The surface this binder covers is a stretch of helices, strands and loops on a PD-(D/E)XK endonuclease-like domain-containing protein from Sorangium cellulosum. The binder, an 88-residue miniprotein, lays its second helix across that surface and pairs its second strand with a target strand. Every structure and every change in binding described here is computed, not measured.

Target sequence: MPRPDLTVSRGGRVVMVLDTKYRDLAAKEIGDGILYQLSIYGVAFCPAEPAPPVPVVALYPGDASRAEETAVELCAPGRRPIPIYLRPVEWVEASRAVRSAGGRSRAVALAEGWIRAT

Starting binder: EIRFEIEEDDRIIEEELEEAKDDEDDFEAELFRMQIVLVRILVFYFDESDDDDDIEIKFNVEDDDNIKYFVFRLFDDDDEEEFEIDED

In silico complex, binder last:
């Protein structure tokens, strides 16, 4: 069984897979190897119908204002399409949001950008 | 800023790779801290959710011959999150 960095479960079912990538993954390191790994996660965690497909999100350090979000759909024979997202994380802002007393709402906004379906 | 670092030449990259070998444990600790920050942010997000279902965030950590993970469980109307460390 592949082991992504993070899984989120709701009511005992995995509803999202998240994986983290190294800081040097800005535009040039999203290649066939990364997509292959994420596809393995998508296949391994895809539930049987009627449960919806589990999205796979790769998070990497980057500048969200200049980020190149990548969204692909894994299409394999005999399987439902599985959404795969590669999204940047503004690391300094995320760290500040966690440590500050007033940072909870900013943290929620950051997470919404990471996990939203688009 | 970050633009400056992105345009490093090959010699600088080779020096960083050699230093990274000596700092491999520090790199893994920094990556772990980043992952913990991400988990804390996800906890804030799902804790604000008005969902009645239990939310569980599992964070997998690779160790030598052992599989380790942290589990963060969020309960409806709970003020505290439950943390577990398990070793297989």
């Amino acid at each position: 069984m592949p082991r992504p960095d993070l899984t989120v479960s709701r009511g005992g079912r995995v509803v999202m897979v998240l994986d983290t990538k190294y800081r040097d993954l800005a535009a040039k390191e999203i290649g066939d190897g990364i997509l292959y790994q994420l596809s393995i996660y998508g296949v391994a965690f895809c539930p049987a119908e009627p449960a919806p497909p589990v999205p796979v999100v790769a998070l990497y350090p980057g500048d969200a204002s200049r980020a190149e979000e990548t969204a692909v759909e894994l299409c394999a024979p005999g399987r439902r399409p599985i959404p795969i997202y590669l999204r940047p994380v503004e690391w300094v802002e995320a760290s500040r949001a966690v440590r500050s007393a007033g940072g909870r709402s900013r943290a929620v906004a950051l997470a919404e950008g990471w996990i939203r379906a688009t | 800023e970050i633009r400056f670092e992105i345009e490093e030449d090959d010699r600088i990259i080779e020096e960083e790779l050699e230093e990274a070998k000596d700092d491999e444990d520090d790199f893994e600790a920094e990556l772990f801290r980043m992952q913990i920050v991400l988990v804390r942010i996800l906890v804030f997000y799902f804790d604000e959710s008005d969902d009645d279902d239990d939310i569980e965030i599992k964070f997998n950590v690779e160790d030598d011959d052992n599989i380790k993970y942290f589990v963060f469980r969020l309960f409806d109307d709970d003020d505290e999150e439950e943390f577990e460390i398990d070793e297989d």

The first candidate carries R33K, L38N, I57H and F59I. Binder Leu38 packs against target Val89 and Trp114, and binder Phe59 against target Leu6, while the other positions only graze the target. Would it outcompete the starting design?

Result: No, it is predicted to lose badly, and no reliable complex emerges. Putting polar asparagine into a hydrophobic contact is a likely cause, though it is not tested alone.

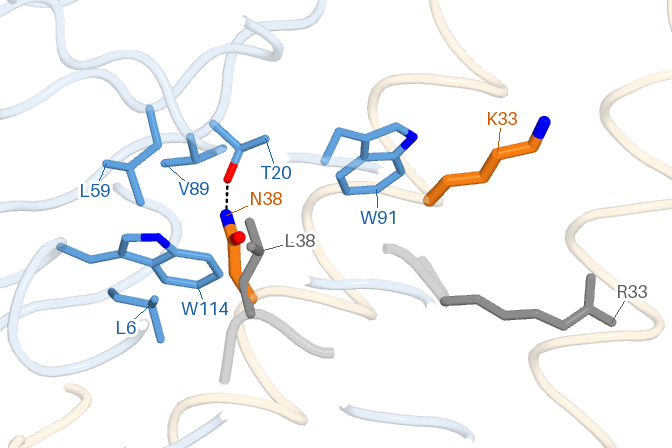
L38N and R33K near target Leu6, Val89, Trp91 and Trp114, with old side chains gray, new ones orange and target residues blue. Dashes in these pictures mark polar contacts in a single prediction; only those that persist from model to model count as bonds in the text.

The next candidate makes R33Y, F44M and E48M. Binder Arg33 brushes target Trp91, Phe44 rests on target Val98, Arg104 and Ala107, and Glu48 on target Val108. What word describes the predicted change in binding?

Result: None. Binder Met44 loses target Ala107, but the other contacts persist. Flexible, nonpolar methionine seems an adequate substitute in this combination.

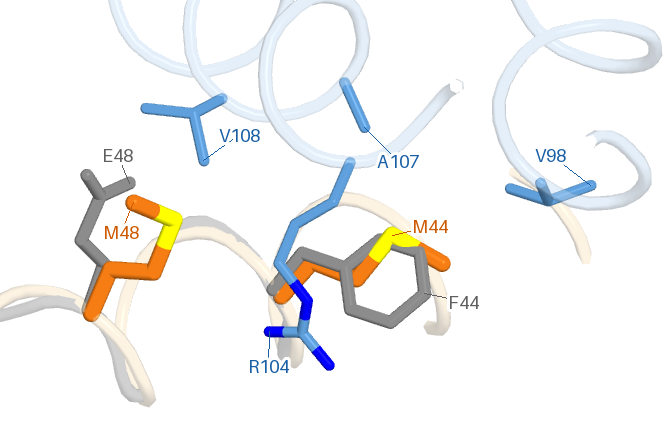
F44M and E48M beside target Val98, Arg104, Ala107 and Val108.

Now take V37T, I41T, L42K and Y45D. These binder positions meet a largely hydrophobic face, including target Trp91, Trp114, Leu18 and Ile115, respectively. Would binding be better or worse?

Result: Far worse, by prediction, with no dependable placement of the binder. Burying polar and charged groups here probably costs them their water without supplying new partners.

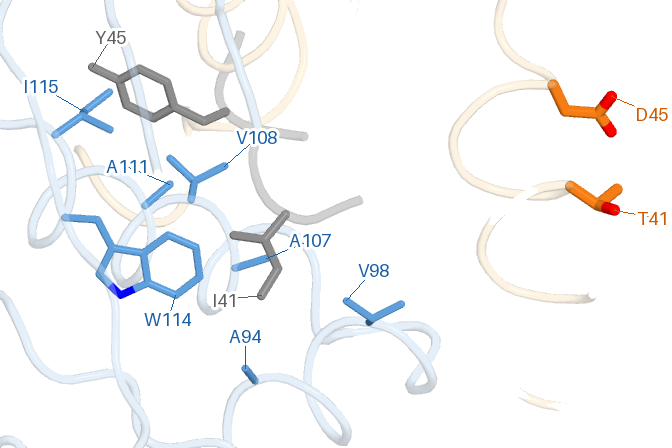
I41T and Y45D among target Val98, Ala111, Trp114 and Ile115.

Consider D54E, I55V, I57L and I67F. Binder Asp54 bonds to target Gly11 through the backbone, and the isoleucines touch target Arg10, the Leu6 to Val8 stretch (faintly) and Arg3, respectively. Is it true that binding would be unaffected?

Result: Yes, it is expected to be essentially unchanged. Binder Leu57 now packs on target Val8, and the other mutated positions keep their partners. Mild substitutions apparently suit a region joined mainly through its backbone.

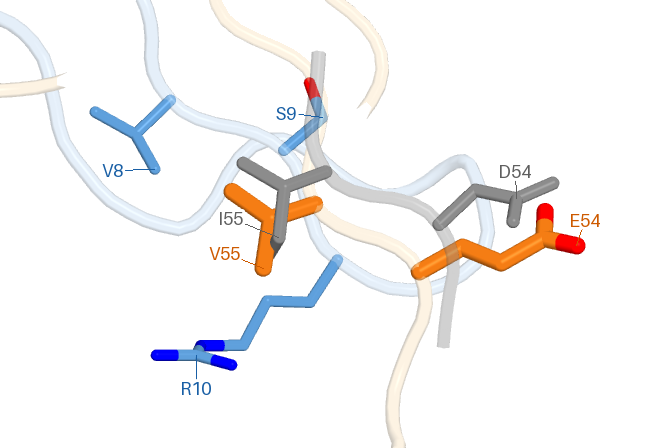
D54E and I55V along target Val8, Ser9 and Arg10.

Another candidate combines M34V, Q35H, I41A and D88E. Binder Met34 touches target Trp91, Gln35 hydrogen-bonds to target Asp5 and Thr20, and Ile41 contacts target Ala94, Val98, Ala107, Ala111 and Trp114. Binder Asp88 has no steady partner. Would this outcompete the starting design?

Result: Yes, it is predicted to, and it becomes the best design so far. Binder Val34 adds target Tyr22, His35 keeps the hydrogen bonds and also packs on target Asp5, and Ala41 retains only target Trp114. Smaller side chains may let the helix seat more comfortably, but no single mutation can take the credit.

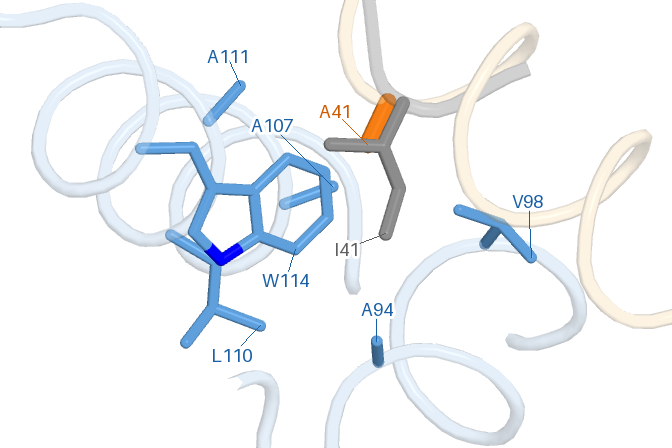
I41A facing target Ala94, Val98, Ala107, Ala111 and Trp114.

On that new background come Y45F, F46Y, D53M and D54G. Binder Tyr45 lies on target Val108, Ala111, Glu112 and Ile115, and Phe46 on target Val8 and Ile115. The aspartates sit by target Arg10 and Gly11. What is predicted for binding?

Result: Decline, and a steep one, leaving no trustworthy pose. Removing one ring's hydroxyl and adding one to the other may mismatch both sites, or glycine may loosen the loop.

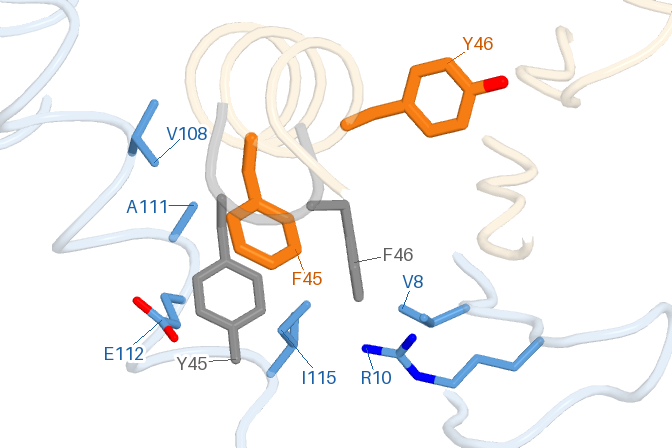
Y45F and F46Y with target Val8, Val108, Glu112 and Ile115.

Try F27E, H35Q, L38V and F46Y. Binder Phe27 touches target Arg23, His35 bonds to target Asp5 and Thr20, Leu38 reaches target Leu6, Leu59, Val89 and Trp114, and Phe46 covers target Val8 and Ile115. Does binding get better or worse?

Result: Much worse in the model, which cannot place the binder with confidence. Valine may be too short for the leucine's pocket, and F46Y is again a suspect.

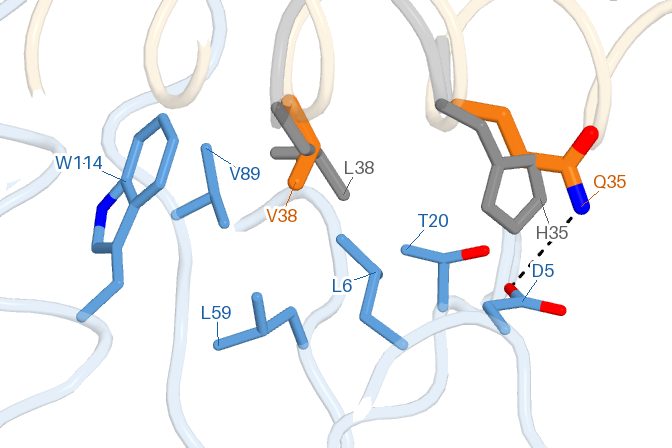
L38V and H35Q near target Asp5, Thr20, Leu59 and Trp114.

The following candidate has V37W, Y45E, I55W and F59N. Binder Val37 sits against target Trp91, Ala94, Ser95 and Val98, while the others meet the target's Val108 to Ile115 patch, Arg10 and Leu6, respectively. Would binding stay the same?

Result: No, predicted binding drops sharply and the pose is unresolved. Aromatic packing is given up at two sites, and binder Glu45 could also repel target Glu112.

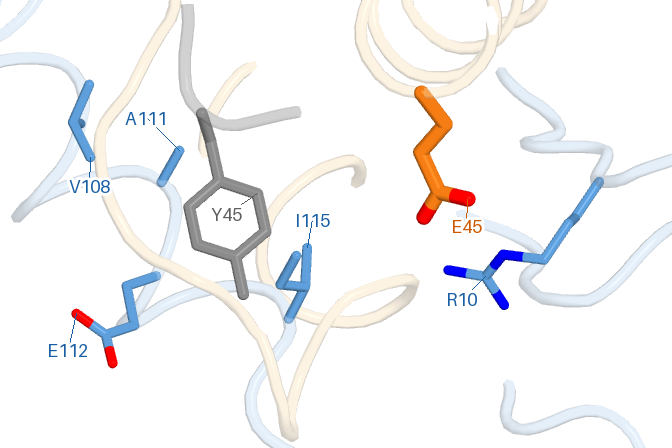
Y45E beside target Val108, Ala111, Glu112 and Ile115.

Next are E18D, H35Q and R40M. Binder Glu18 has no lasting contact, His35 holds target Asp5 and Thr20, and Arg40 leans on target Val98. Would this candidate beat the best design so far?

Result: No, it is expected to lose, and it docks differently. Binder Gln35 now hydrogen-bonds to target Ser95 and Arg99, while Met40 packs on target Leu6, Trp114 and Ile115. Glutamine fitted the original pose in the starting design, so the new hydrophobic methionine may be what favors the shift.

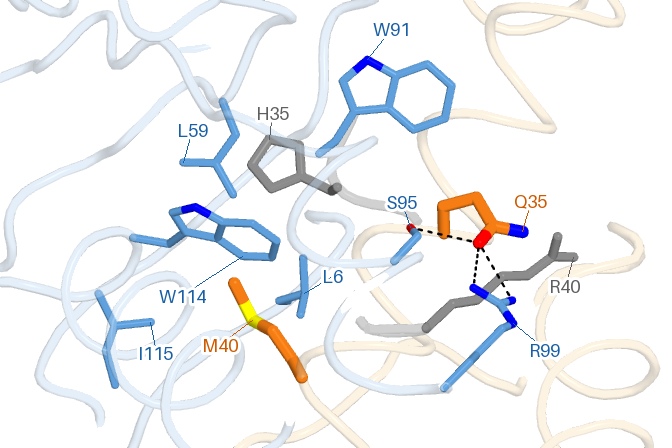
H35Q and R40M with target Leu6, Ser95, Arg99, Trp114 and Ile115.

Suppose the mutations are L31V, R33K, F44Y and I55H. Binder Leu31 and Arg33 skim target Thr20 and Trp91, Phe44 covers target Val98, Arg104 and Ala107, and Ile55 meets target Arg10. Which word sums up the predicted effect on binding?

Result: Decline. Binder Val31 loses its faint contact and binder Lys68 loses a backbone hydrogen bond to target Arg3, but the other mutated positions keep their partners. The contacts do not clearly explain the drop.

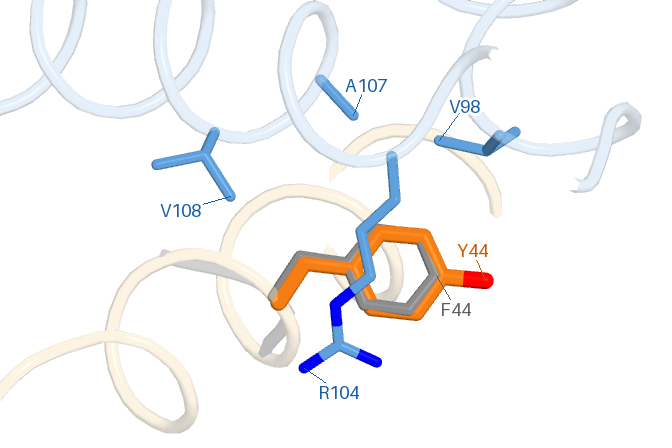
F44Y against target Val98, Arg104 and Ala107.

Take V34S, H35K, V37W and I57L. Binder Val34 packs on target Tyr22 and Trp91, His35 on target Asp5 and Thr20, and Val37 on the target's Trp91 to Val98 helix. Binder Ile57 grazes the target strand. Is binding better or worse?

Result: Worse, as modelled. Binder Lys35 forms a salt bridge with target Asp5 and Leu57 reaches target Val8, but Ser34 loses target Tyr22 and Trp37 loses target Val98. The new charge pair apparently cannot repay the poorer fit.

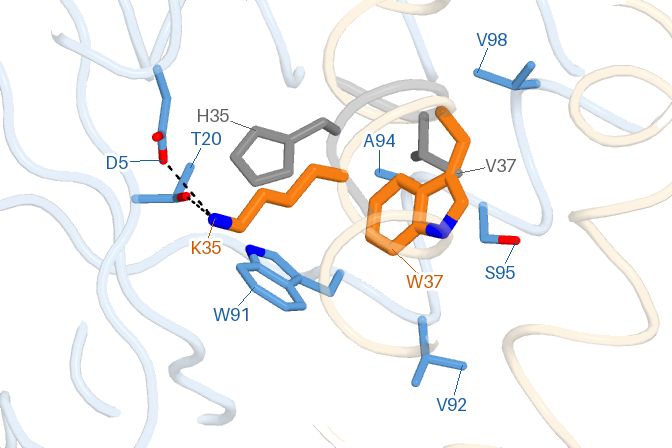
V37W and H35K near target Asp5, Thr20, Trp91 and Val98.

A further candidate brings D53E, F59W and N60R. Binder Asp53 just reaches target Arg10, Phe59 packs on target Leu6, and Asn60 hydrogen-bonds to target Arg3 and the backbone of target Pro4 and Asp5. Is it true that binding would be unaffected?

Result: No, binding is predicted to rise, making this the best design so far. Binder Glu53 packs on target Arg10 and Gly11, and Trp59 stays on target Leu6. Binder Arg60 keeps the backbone bond to target Asp5 and packing on target Arg3, but drops the other hydrogen bonds. Larger side chains may together cover the strand's ends better.

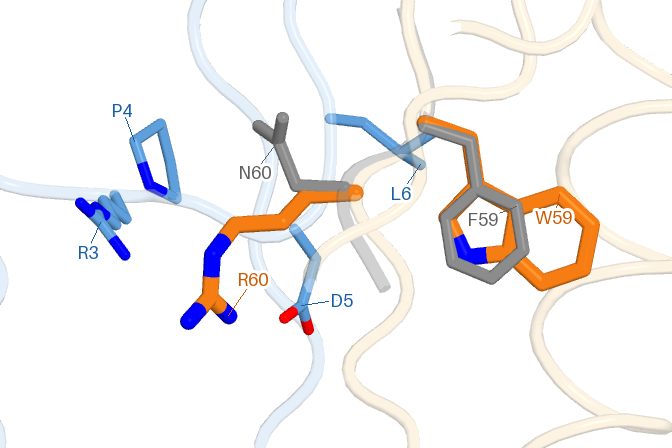
N60R and F59W beside target Arg3, Pro4, Asp5 and Leu6.

That design now receives F27A, F44V and F46P. These binder rings cover, in order, target Tyr22 and Arg23; Val98, Arg104 and Ala107; and Val8 and Ile115. Would the candidate outcompete its parent?

Result: No, it is predicted to fall far behind, with no credible docking. Much hydrophobic surface disappears, and proline probably distorts the helix.

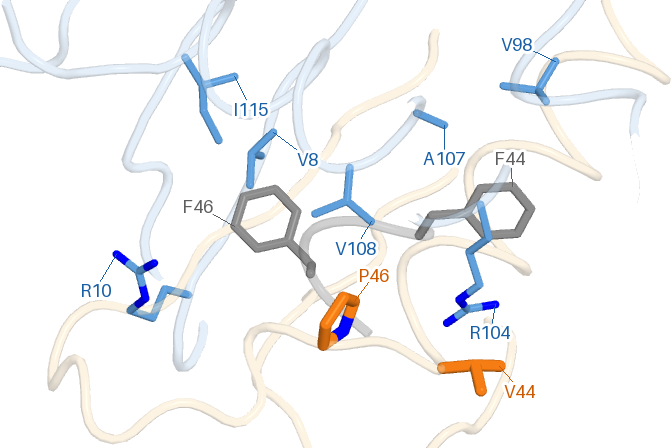
F44V and F46P near target Val8, Val98, Arg104 and Ile115.

Consider R40V, D47E, E48P and E88K. Binder Arg40 hydrogen-bonds to the backbone of target Val98, Asp47 and Glu48 form salt bridges with target Arg104, and Glu88 forms one with target Arg3. What verdict fits the expected change in binding?

Result: Decline, a large one, and the complex is left uncertain. Valine cannot supply that hydrogen bond, proline removes a charge and may strain the helix, and lysine could repel target Arg3.

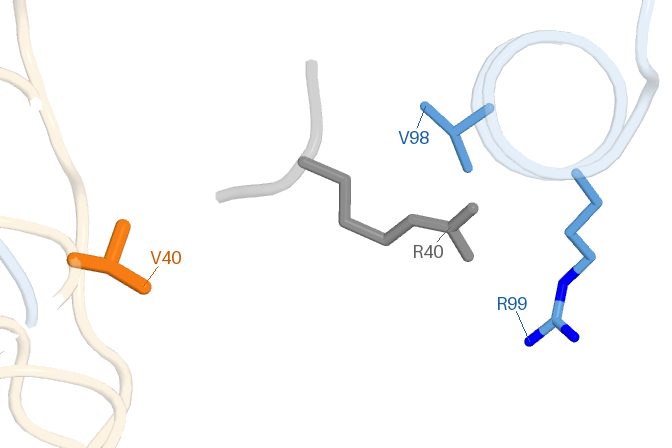
R40V next to target Val98 and Arg99.

Here the mutations are L42I, E56D and K58E. Binder Leu42 lightly touches target Leu6, Ala111 and Ile115, while Glu56 and Lys58 pair through the backbone with target Ser9 and Thr7. Would they improve or worsen binding?

Result: Worsen it, the prediction says. The backbone bonds survive, and binder Ile42 packs on target Trp114 and Ile115, so the contacts offer no explanation. Perhaps isoleucine suits the helix less well, or aspartate the strand.

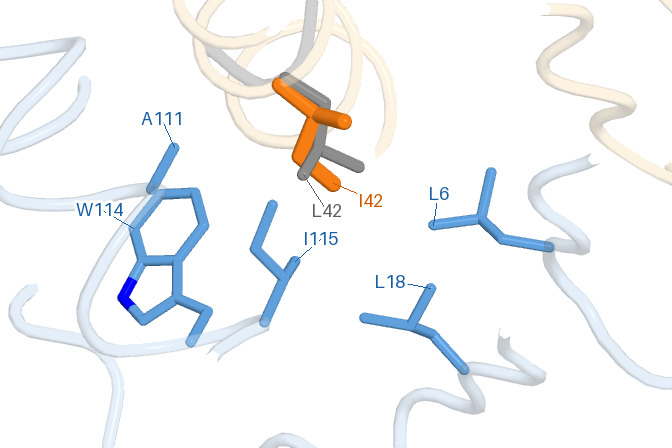
L42I among target Leu6, Ala111, Trp114 and Ile115.

Now try H35N, A41V, F44W and I55L. Binder His35 bonds to target Asp5 and Thr20, Ala41 touches target Trp114, Phe44 lies on target Val98, Arg104 and Ala107, and Ile55 on target Arg10. Would binding be left as it is?

Result: No, computed binding falls a long way. Binder Val41 and Leu55 gain contacts and Trp44 keeps its partners, but Asn35 loses target Asp5, and binder Val34 and Phe27 lose target Tyr22 and Arg23. Asparagine may be too short, and the added bulk may shift the helix.

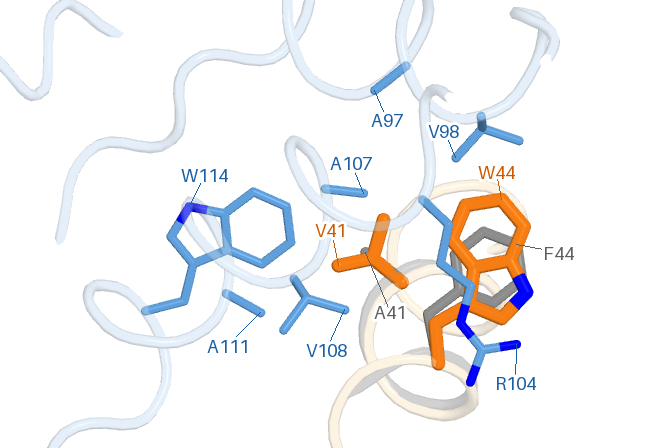
F44W and A41V facing target Val98, Arg104, Ala107 and Trp114.

The next candidate carries E5K, D10L, R11D and E14L, in the binder's first strand and helix. None of these residues steadily touches the target. Would it outcompete the best design so far?

Result: Yes, it is predicted to win, and it takes over that place. Binder Asp11 brushes target Arg104, Glu18 gains a salt bridge with target Arg99, and Ala41 adds target Ala107. The benefit looks indirect, perhaps from steadying a very acidic helix.

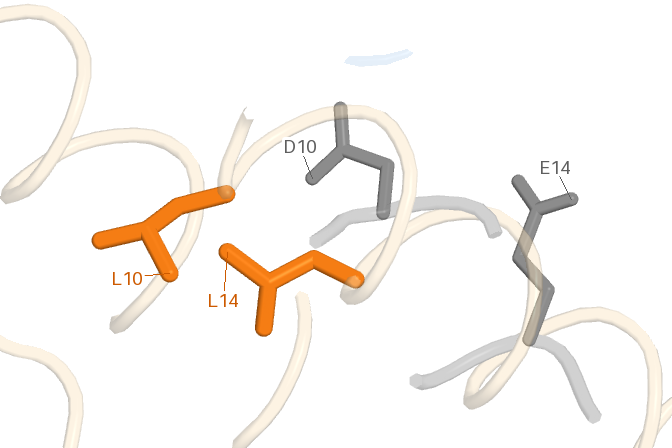
D10L and E14L, with no target residue near enough to be drawn.

Added to these are L38T, A41G, E53K and D54T. Binder Leu38 packs on target Leu59 and Trp114, Ala41 on target Ala107 and Trp114, and the loop pair meets target Arg10 and Gly11. What should happen to binding?

Result: Decline, predicted to be severe, with no convincing arrangement of the pair. Threonine and glycine probably underfill the site and weaken the helix, while lysine faces a like charge.

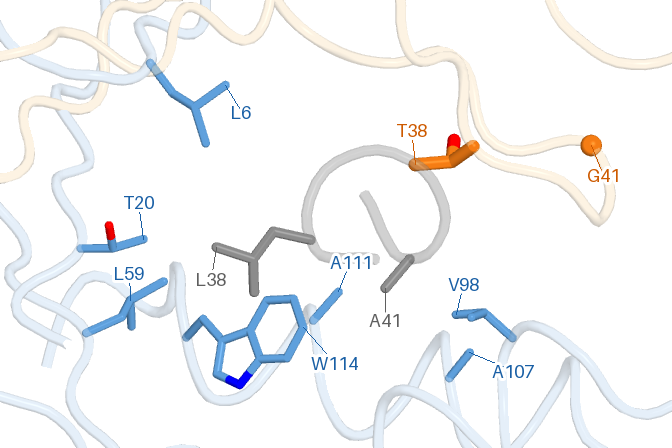
L38T and A41G around target Leu59, Ala107 and Trp114.

Take D11E, E30K, A41R and Y45S. Binder Asp11 grazes target Arg104, Glu30 forms a salt bridge with target Arg23, Ala41 sits by target Ala107 and Trp114, and Tyr45 spans the target's Val108 to Ile115 patch. Would binding be better or worse?

Result: Far worse, according to a prediction that finds no secure pose. Arginine likely crowds a tight hydrophobic site, serine leaves the patch bare, and lysine turns attraction into repulsion.

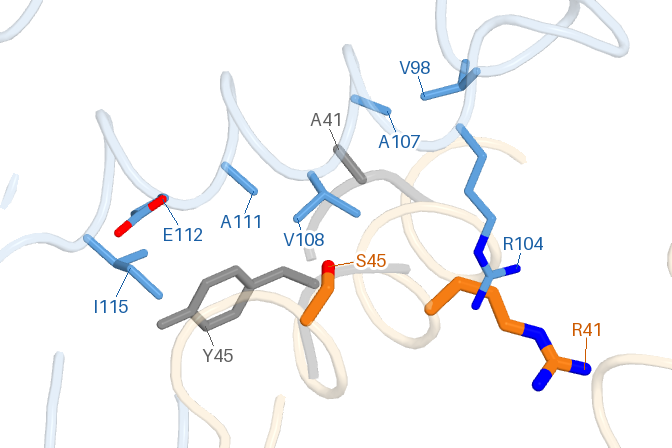
A41R and Y45S with target Ala107, Val108, Ala111 and Ile115.

The best design overall carries M34V, Q35H, I41A and D88E, then D53E, F59W and N60R, then E5K, D10L, R11D and E14L. It is predicted to bind far better than the starting design, through a confidently modelled interface.

Final binder: EIRFKIEEDLDIILEELEEAKDDEDDFEAELFRVHIVLVRALVFYFDESDDDEDIEIKWRVEDDDNIKYFVFRLFDDDDEEEFEIDEE

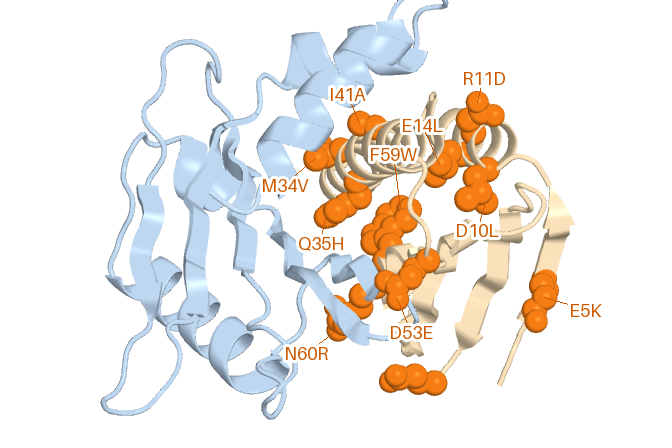
The whole final complex, with the target pale blue, the binder pale orange and side chains that differ from the start as orange spheres.

The predictions favor a binder helix that fits the target's hydrophobic face closely: valine at binder positions 34 and 37 against target Trp91, Leu38 and a small Ala41 against target Trp114, and Phe44, Tyr45 and Phe46 spread over target Val98, Val108, Ile115 and Val8. Every candidate that changes binder position 38, 45 or 46 is predicted to be much worse, though always with other mutations present.

Around that core, they favor binder His35 bonding to target Asp5 and Thr20, binder Arg40 at target Val98, and acidic residues at binder positions 18, 30, 47, 48 and 51 facing target arginines. The binder strand should keep its backbone pairing along target Asp5 to Gly11, with an aromatic ring at binder position 59 over target Leu6. The predictions argue against charges or small polar groups in the hydrophobic core, proline or glycine in the binding helix, and lysine in place of the acids that face target arginines.